Engineer: What surface does this minibinder cover? Its target is a response regulator receiver protein from Hyphomicrobiales.

Target: MQIGVDNDRRVENKRVFVIDNDGVTGSILQFMLEDHNETHEFASVQEAFDSSEKVVYGKTEKSVPNLLIVGVNILEEKGPDVLKEISAKFPEAKIVVLADNAENEFAKQALAKGGGAHGILTKPLTVEVVRRKVDMLLGRLKSEFVQLTDFSF

Starting binder: MTIRERVEKMLRVLIKAVEGVAEGGFDKEDVEQIIKILKKRAEENGFDDIVKELEELLKELLS

Here is the predicted structure of the unmutated complex.
Amino acid sequence: MQIGVDNDRRVENKRVFVIDNDGVTGSILQFMLEDHNETHEFASVQEAFDSSEKVVYGKTEKSVPNLLIVGVNILEEKGPDVLKEISAKFPEAKIVVLADNAENEFAKQALAKGGGAHGILTKPLTVEVVRRKVDMLLGRLKSEFVQLTDFSF
Amino acid sequence: MTIRERVEKMLRVLIKAVEGVAEGGFDKEDVEQIIKILKKRAEENGFDDIVKELEELLKELLS
């Protein structure tokens, strides 16, 4: 493929929404992910929904996430049905729940059949674990093949 | 937001995260790694004042 004659590597930036009412955790996750993802953090689900439908020149412009990381605090505050609301709004997006530990009952319910989550992250968060989980759910682990990064002919 | 403003915001976040290590909310080694990554980013951009603040924060974390 000769896109970008100057050997520009096309970076497939997926959009990641982080929804967590703990601003420190949200900012840390955005920092970990922003190099390879268009990452946005929100304190609430409504804020994320509003951001996804901005009005530009009198038209609604949709900015749909490919993946959401939802803090378990959001599930505790709004109830586990909040993941169904997110899935209804973003039916093609993957959802990861961020939990304080694997024994958190809201996280366990979210991962159970019909709970709405596609994965879990637990504290303590590390750059390697967070990036790998995100890359796996976005389908990027296969894109690490040499042929995807080799544009020499 | 400018690159400097983003780095400054993250510095303020990391100050709170260091306090959270003592409270058991964050893993010390993770916070250390993030401080070092931000420091490298600040060095690459020539933000020497922020590099100094991050060095002091790292010393506080490890003390």

Analyst: The site is a largely hydrophobic helical face, including target V24, I28 and F31, bordered by the loop from K123 to T126 and by the C-terminal tail. Every statement about binding here rests on a prediction, and the structures too are computed rather than measured. The starting binder, which has no reliable pose, is the first reference, meaning the best design so far.

Engineer: What comes of A22R in the binder's first helix, together with G25Y in its loop?

Analyst: The mutant comes out ahead in the prediction and becomes the reference. It now has a defined pose, with Y25 lying against target K123 and making a backbone-to-backbone hydrogen bond with target L125. R22 has no lasting contact. That points toward position 25, though neither mutation is tested alone.

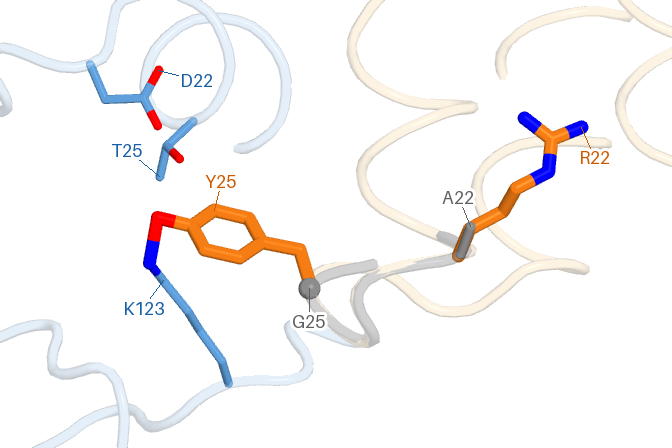
G25Y and A22R near target D22, T25 and K123, with the old binder laid onto the new pose, old side chains gray, new ones orange and target residues blue. Each close-up shows one of several predicted models, with close polar atoms joined by dashes; the discussion ignores those that don't recur across predictions.

Engineer: And M10K, in the first helix?

Analyst: It is a poorer predicted binder. M10 rests on target F31, and with lysine the binder cannot be placed reliably. A charged tip probably suits that nonpolar neighborhood less than methionine does.

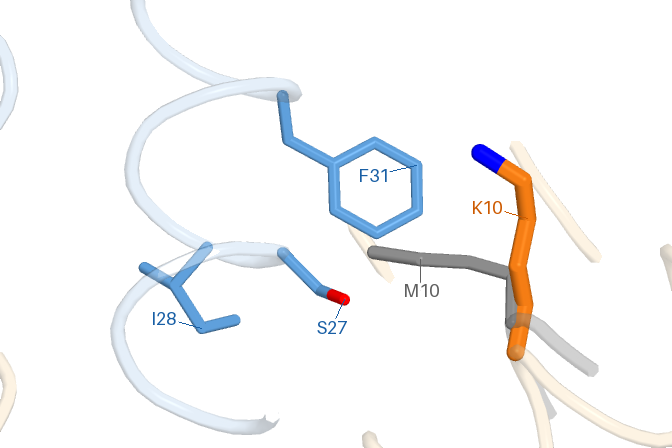
M10K beside target S27, I28 and F31.

Engineer: How does F26A in the loop fare?

Analyst: It comes out far behind in the prediction. F26 nestles against target V24, I28 and L125, bridging the target's helix and loop, whereas the alanine mutant has no settled pose. A methyl group presumably cannot fill the space the ring leaves.

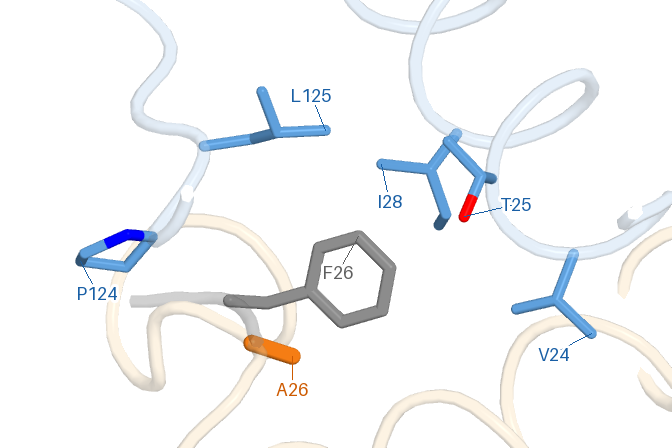
F26A laid onto the reference pose, with target V24, I28 and L125.

Engineer: What about V31I, in the second helix?

Analyst: It is predicted to boost binding greatly, and it is carried forward. Binder V31 has no consistent contact, while I31 just grazes target I28. So light a touch hardly explains the size of the gain. The extra carbon may improve packing between the binder's own helices.

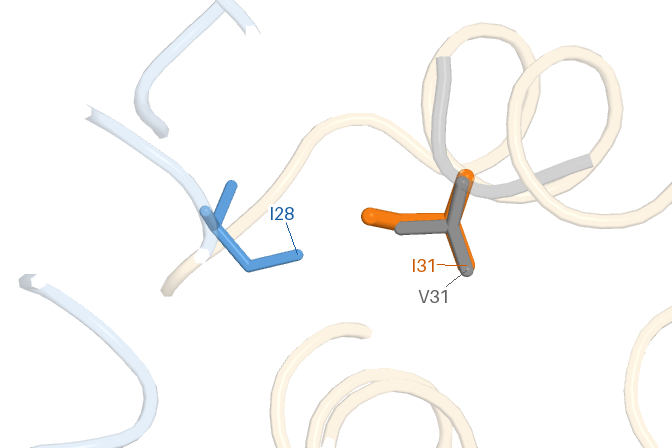
V31I with target I28.

Engineer: Suppose A17F in the first helix is paired with L38E in the second.

Analyst: The pair is computed to be highly unfavorable. In the reference, A17 sits against target I28 and L38 has no stable contact, but the mutant lacks a dependable pose. The ring might crowd I28, or glutamate might disturb the binder's hydrophobic core, and the effects cannot be separated.

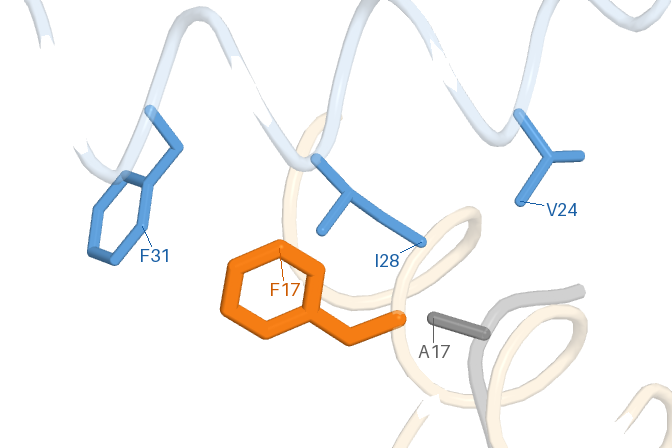
A17F near target V24, I28 and F31.

Engineer: What does V13Y do in the first helix?

Analyst: It is predicted to diminish binding sharply. V13 fits against target V24, S27 and I28. Tyrosine keeps V24 and S27 but trades I28 for G23, suggesting that the ring is too large for valine's niche and turns away from a useful hydrophobic partner.

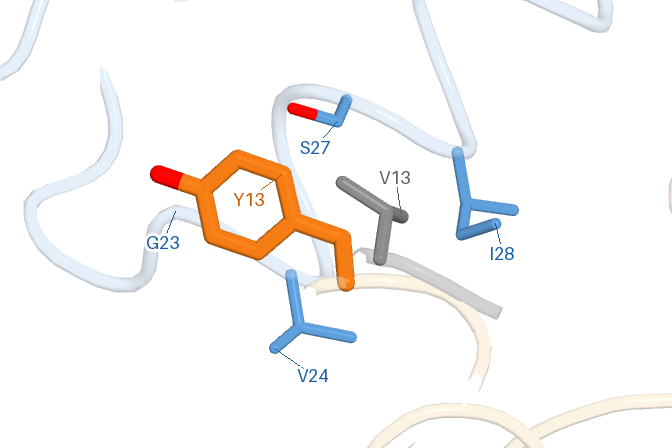
V13Y among target G23, V24, S27 and I28.

Engineer: And R6V with L14F, both in that helix?

Analyst: That makes a much poorer predicted binder. R6 lies against target F153, a contact valine drops. L14 only brushes target I28, whereas F14 presses on target I28 and F31, and binder I31 also settles onto I28. Added contact need not mean a better fit, though either mutation could be responsible.

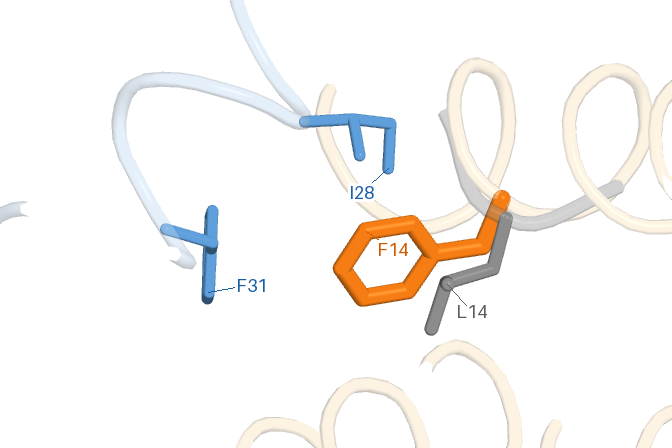
L14F beside target I28 and F31.

Engineer: Back at position 10, how is M10V?

Analyst: It falls far behind in the prediction. Both residues touch target F31, so the contacts leave the loss unexplained. Valine is shorter and less suited to helices. Taken with M10K, this suggests a need for a side chain that is both long and nonpolar.

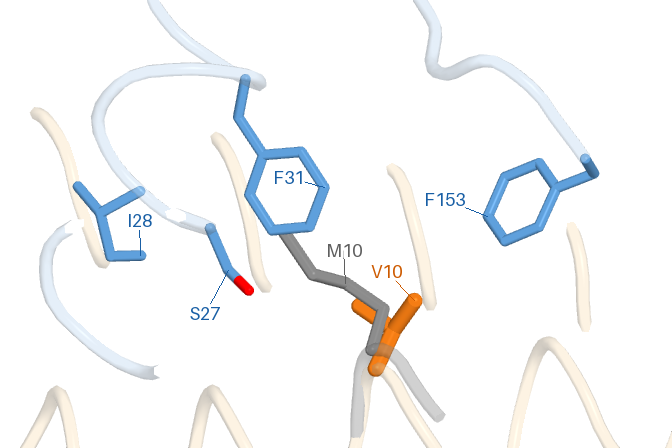
M10V with target S27, I28, F31 and F153.

Engineer: What happens with D27Y in the loop?

Analyst: It is computed to be strongly unfavorable. D27 touches target T126 and shares a backbone hydrogen bond with target L125. Tyrosine contacts target P124 and T126, and binder D30 also reaches T126, but the hydrogen bond is gone. Accommodating the ring likely pulls the backbones out of alignment.

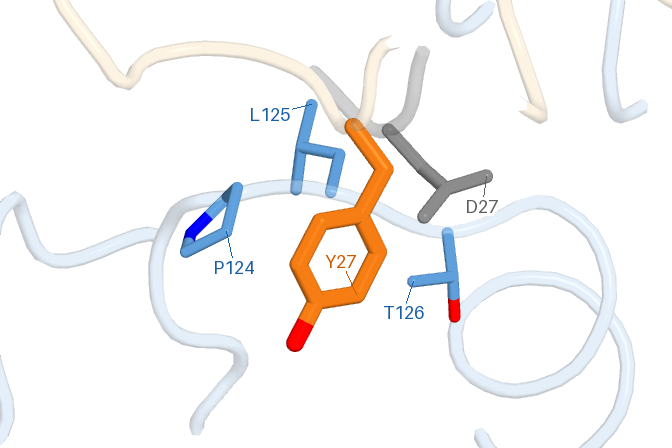
D27Y along target P124, L125 and T126.

Engineer: How about V13E?

Analyst: Predicted binding is greatly diminished. Glutamate retains valine's contacts with target V24 and S27 but loses I28, the binder moves, and its D27 comes off target T126. Both tyrosine and glutamate give up I28, so this spot seems to call for a compact hydrophobic residue.

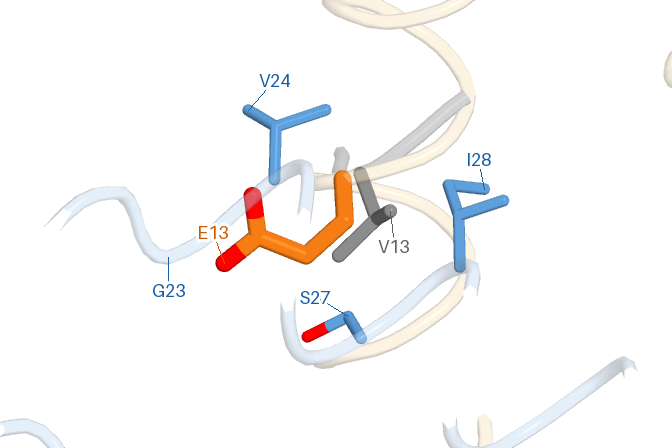
V13E among target G23, V24, S27 and I28.

Engineer: And F26I in the loop?

Analyst: This mutant is a far poorer predicted binder. Where phenylalanine meets target V24, I28 and L125, isoleucine yields no trustworthy pose. With alanine also far behind, hydrophobicity alone appears insufficient, and the ring's size and flat shape probably matter.

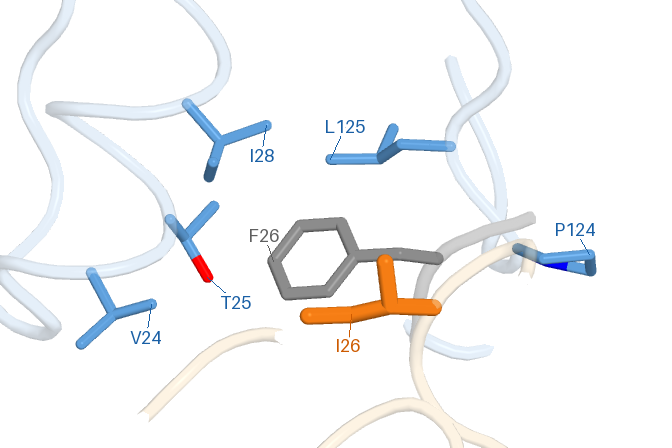
F26I laid onto the reference pose, with target V24, I28 and L125.

Engineer: What about D30N, early in the second helix?

Analyst: The prediction puts it far behind. D30 rests on target V127 and hydrogen bonds to its backbone, while asparagine bonds to the backbone of L125 instead. Binder Y25 loses its bond to L125, F26 leaves L125, and A17 leaves target I28. A new salt bridge from binder K9 to target E41 does not compensate, nor do contacts from M10 to target I28 and D27 to target P124. Aspartate is a good acceptor for a backbone NH and may hold the interface in register.

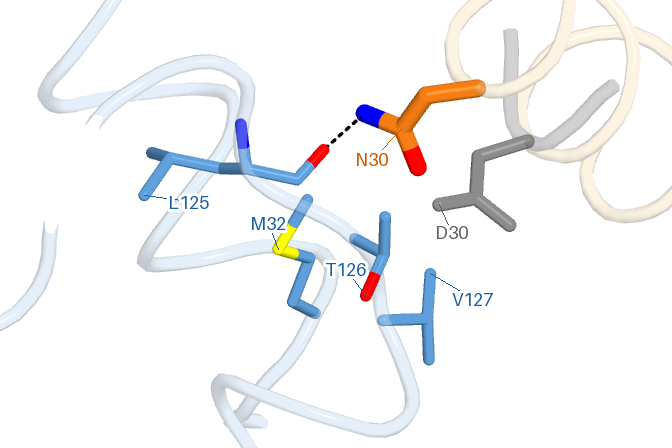
D30N near target M32, L125, T126 and V127.

Engineer: What does Y25E do in the loop?

Analyst: It is computed to be favorable, and this mutant becomes the reference. Glutamate preserves the packing against target K123 and the backbone bond with L125, and adds a salt bridge to K123 as the pose shifts. Pairing opposite charges plausibly accounts for the gain.

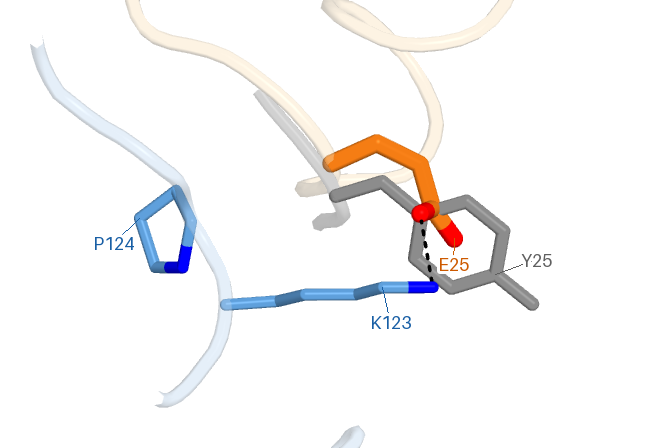
Y25E beside target K123 and P124.

Engineer: How does L14F fare without R6V?

Analyst: It comes out far behind in the prediction. Leucine's glancing touch on target I28 becomes full contact, and binder D30 gains target T126, neither of which explains the loss. The ring may crowd the space between the helices. On this reference at least, L14F is costly by itself.

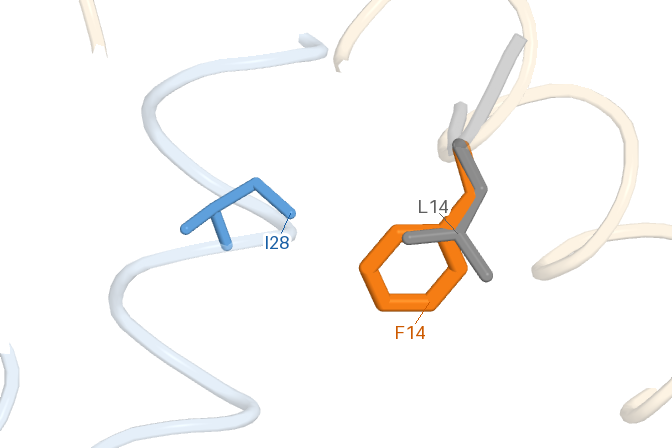
L14F with target I28.

Engineer: And F26Y in the loop, combined with I34A in the second helix?

Analyst: Together they are predicted to diminish binding severely. The reference has F26 on target V24, I28 and L125 and I34 on target F31, while the mutant has no reliable placement. Burying a hydroxyl could be costly, as could shrinking I34, but neither is isolated.

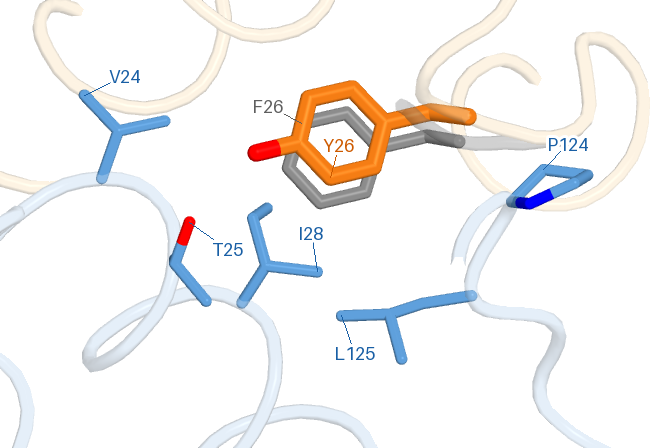
F26Y laid onto the reference pose, with target V24, I28 and L125.

Engineer: What of R41S, farther along the second helix?

Analyst: It comes out about level in the prediction, so the reference keeps R41. Arginine only skims target F31 in this pose, and serine has no regular partner, so there seems little to lose. Binder E25 also ends up near the similarly charged target D22.

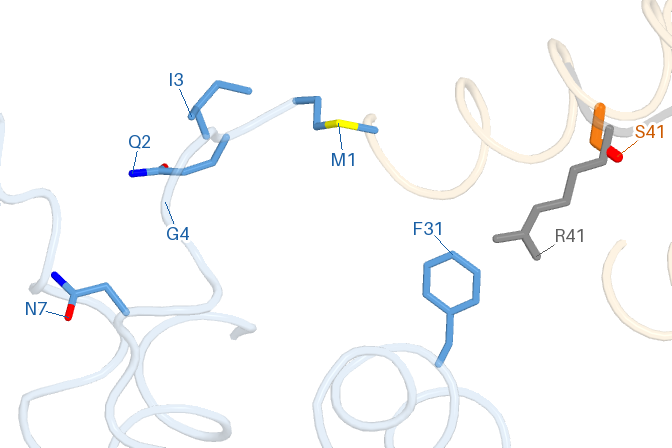
R41S with target M1, Q2, I3, G4, N7 and F31.

Engineer: And K16G, in the first helix?

Analyst: It gives a better predicted binder, which becomes the reference. K16 leans on target V24, which glycine scarcely reaches. The binder repositions, bringing its Q33 onto target L148, although E25 approaches the negative charge of target D22. Glycine usually destabilizes a helix, but removing the long side chain may allow a better seating here.

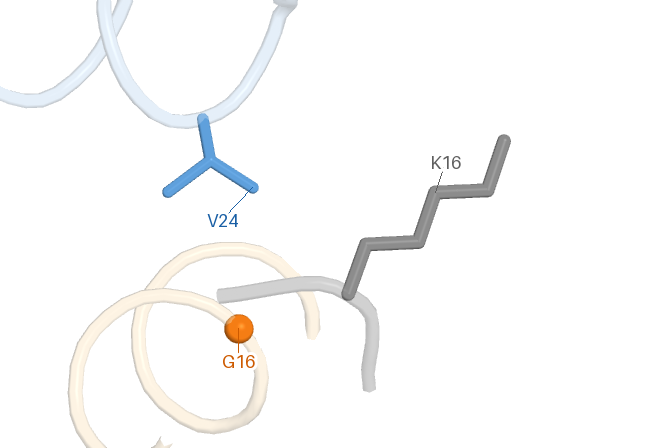
K16G beside target V24.

Engineer: How does I34M do in the second helix?

Analyst: Predicted binding is essentially unchanged, and I34 stays. Isoleucine now contacts target F31, L148 and F151, while methionine contacts target I28, F31 and M32. This looks like an even exchange of hydrophobic partners.

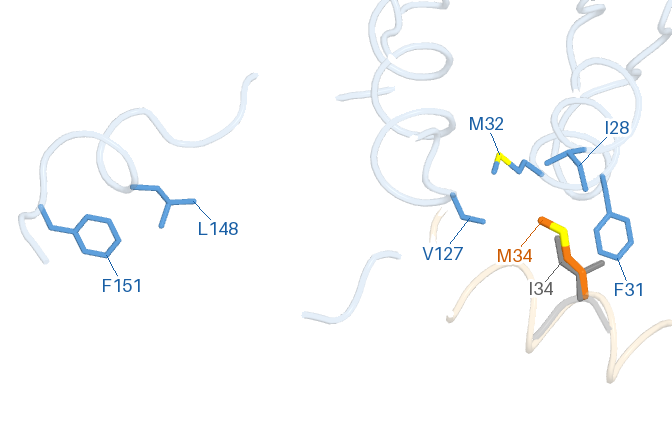
I34M among target I28, F31, M32, L148 and F151.

Engineer: Which design is best overall?

Analyst: The one carrying K16G, A22R, G25E and V31I, which comes out far ahead of the start in the prediction and has a confidently modelled interface.

Final binder: MTIRERVEKMLRVLIGAVEGVREGEFDKEDIEQIIKILKKRAEENGFDDIVKELEELLKELLS

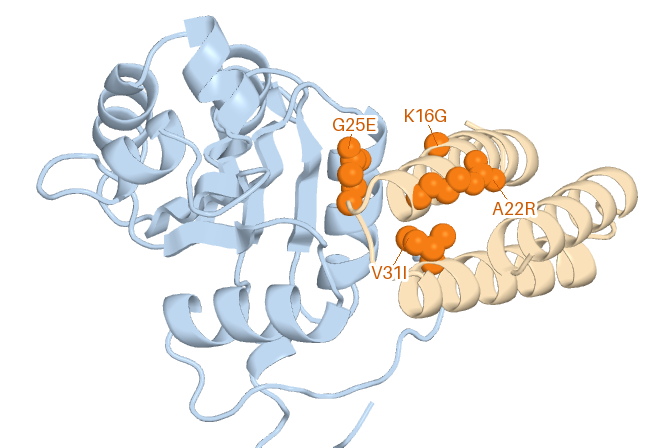
The final complex, with the target pale blue, the binder pale orange and side chains that differ from the start as orange spheres.

Engineer: So what does this target want from a binder?

Analyst: The predictions favor closely fitted nonpolar side chains over target V24, I28 and F31: phenylalanine at binder position 26, compact valine at 13, and isoleucine or methionine at 34. They also prefer methionine at 10, which ends up against target F151, isoleucine at 31, and glycine over lysine at 16.

Along the target's loop, they favor backbone hydrogen bonds from binder positions 25 and 27 to L125, a glutamate at 25 for target K123, and an aspartate at 30 for the backbone of target V127.

In the final model, the target's tail also meets binder R6, V7, Q33, I37, L38 and R41, with R41 forming a salt bridge to target D150. Their individual value is less certain, and R41S is neutral in an earlier pose.

The predictions disfavor aromatic bulk at binder positions 13, 14 and 27, lysine or valine at 10, glutamate at 13, asparagine at 30, and smaller side chains in place of the ring at 26.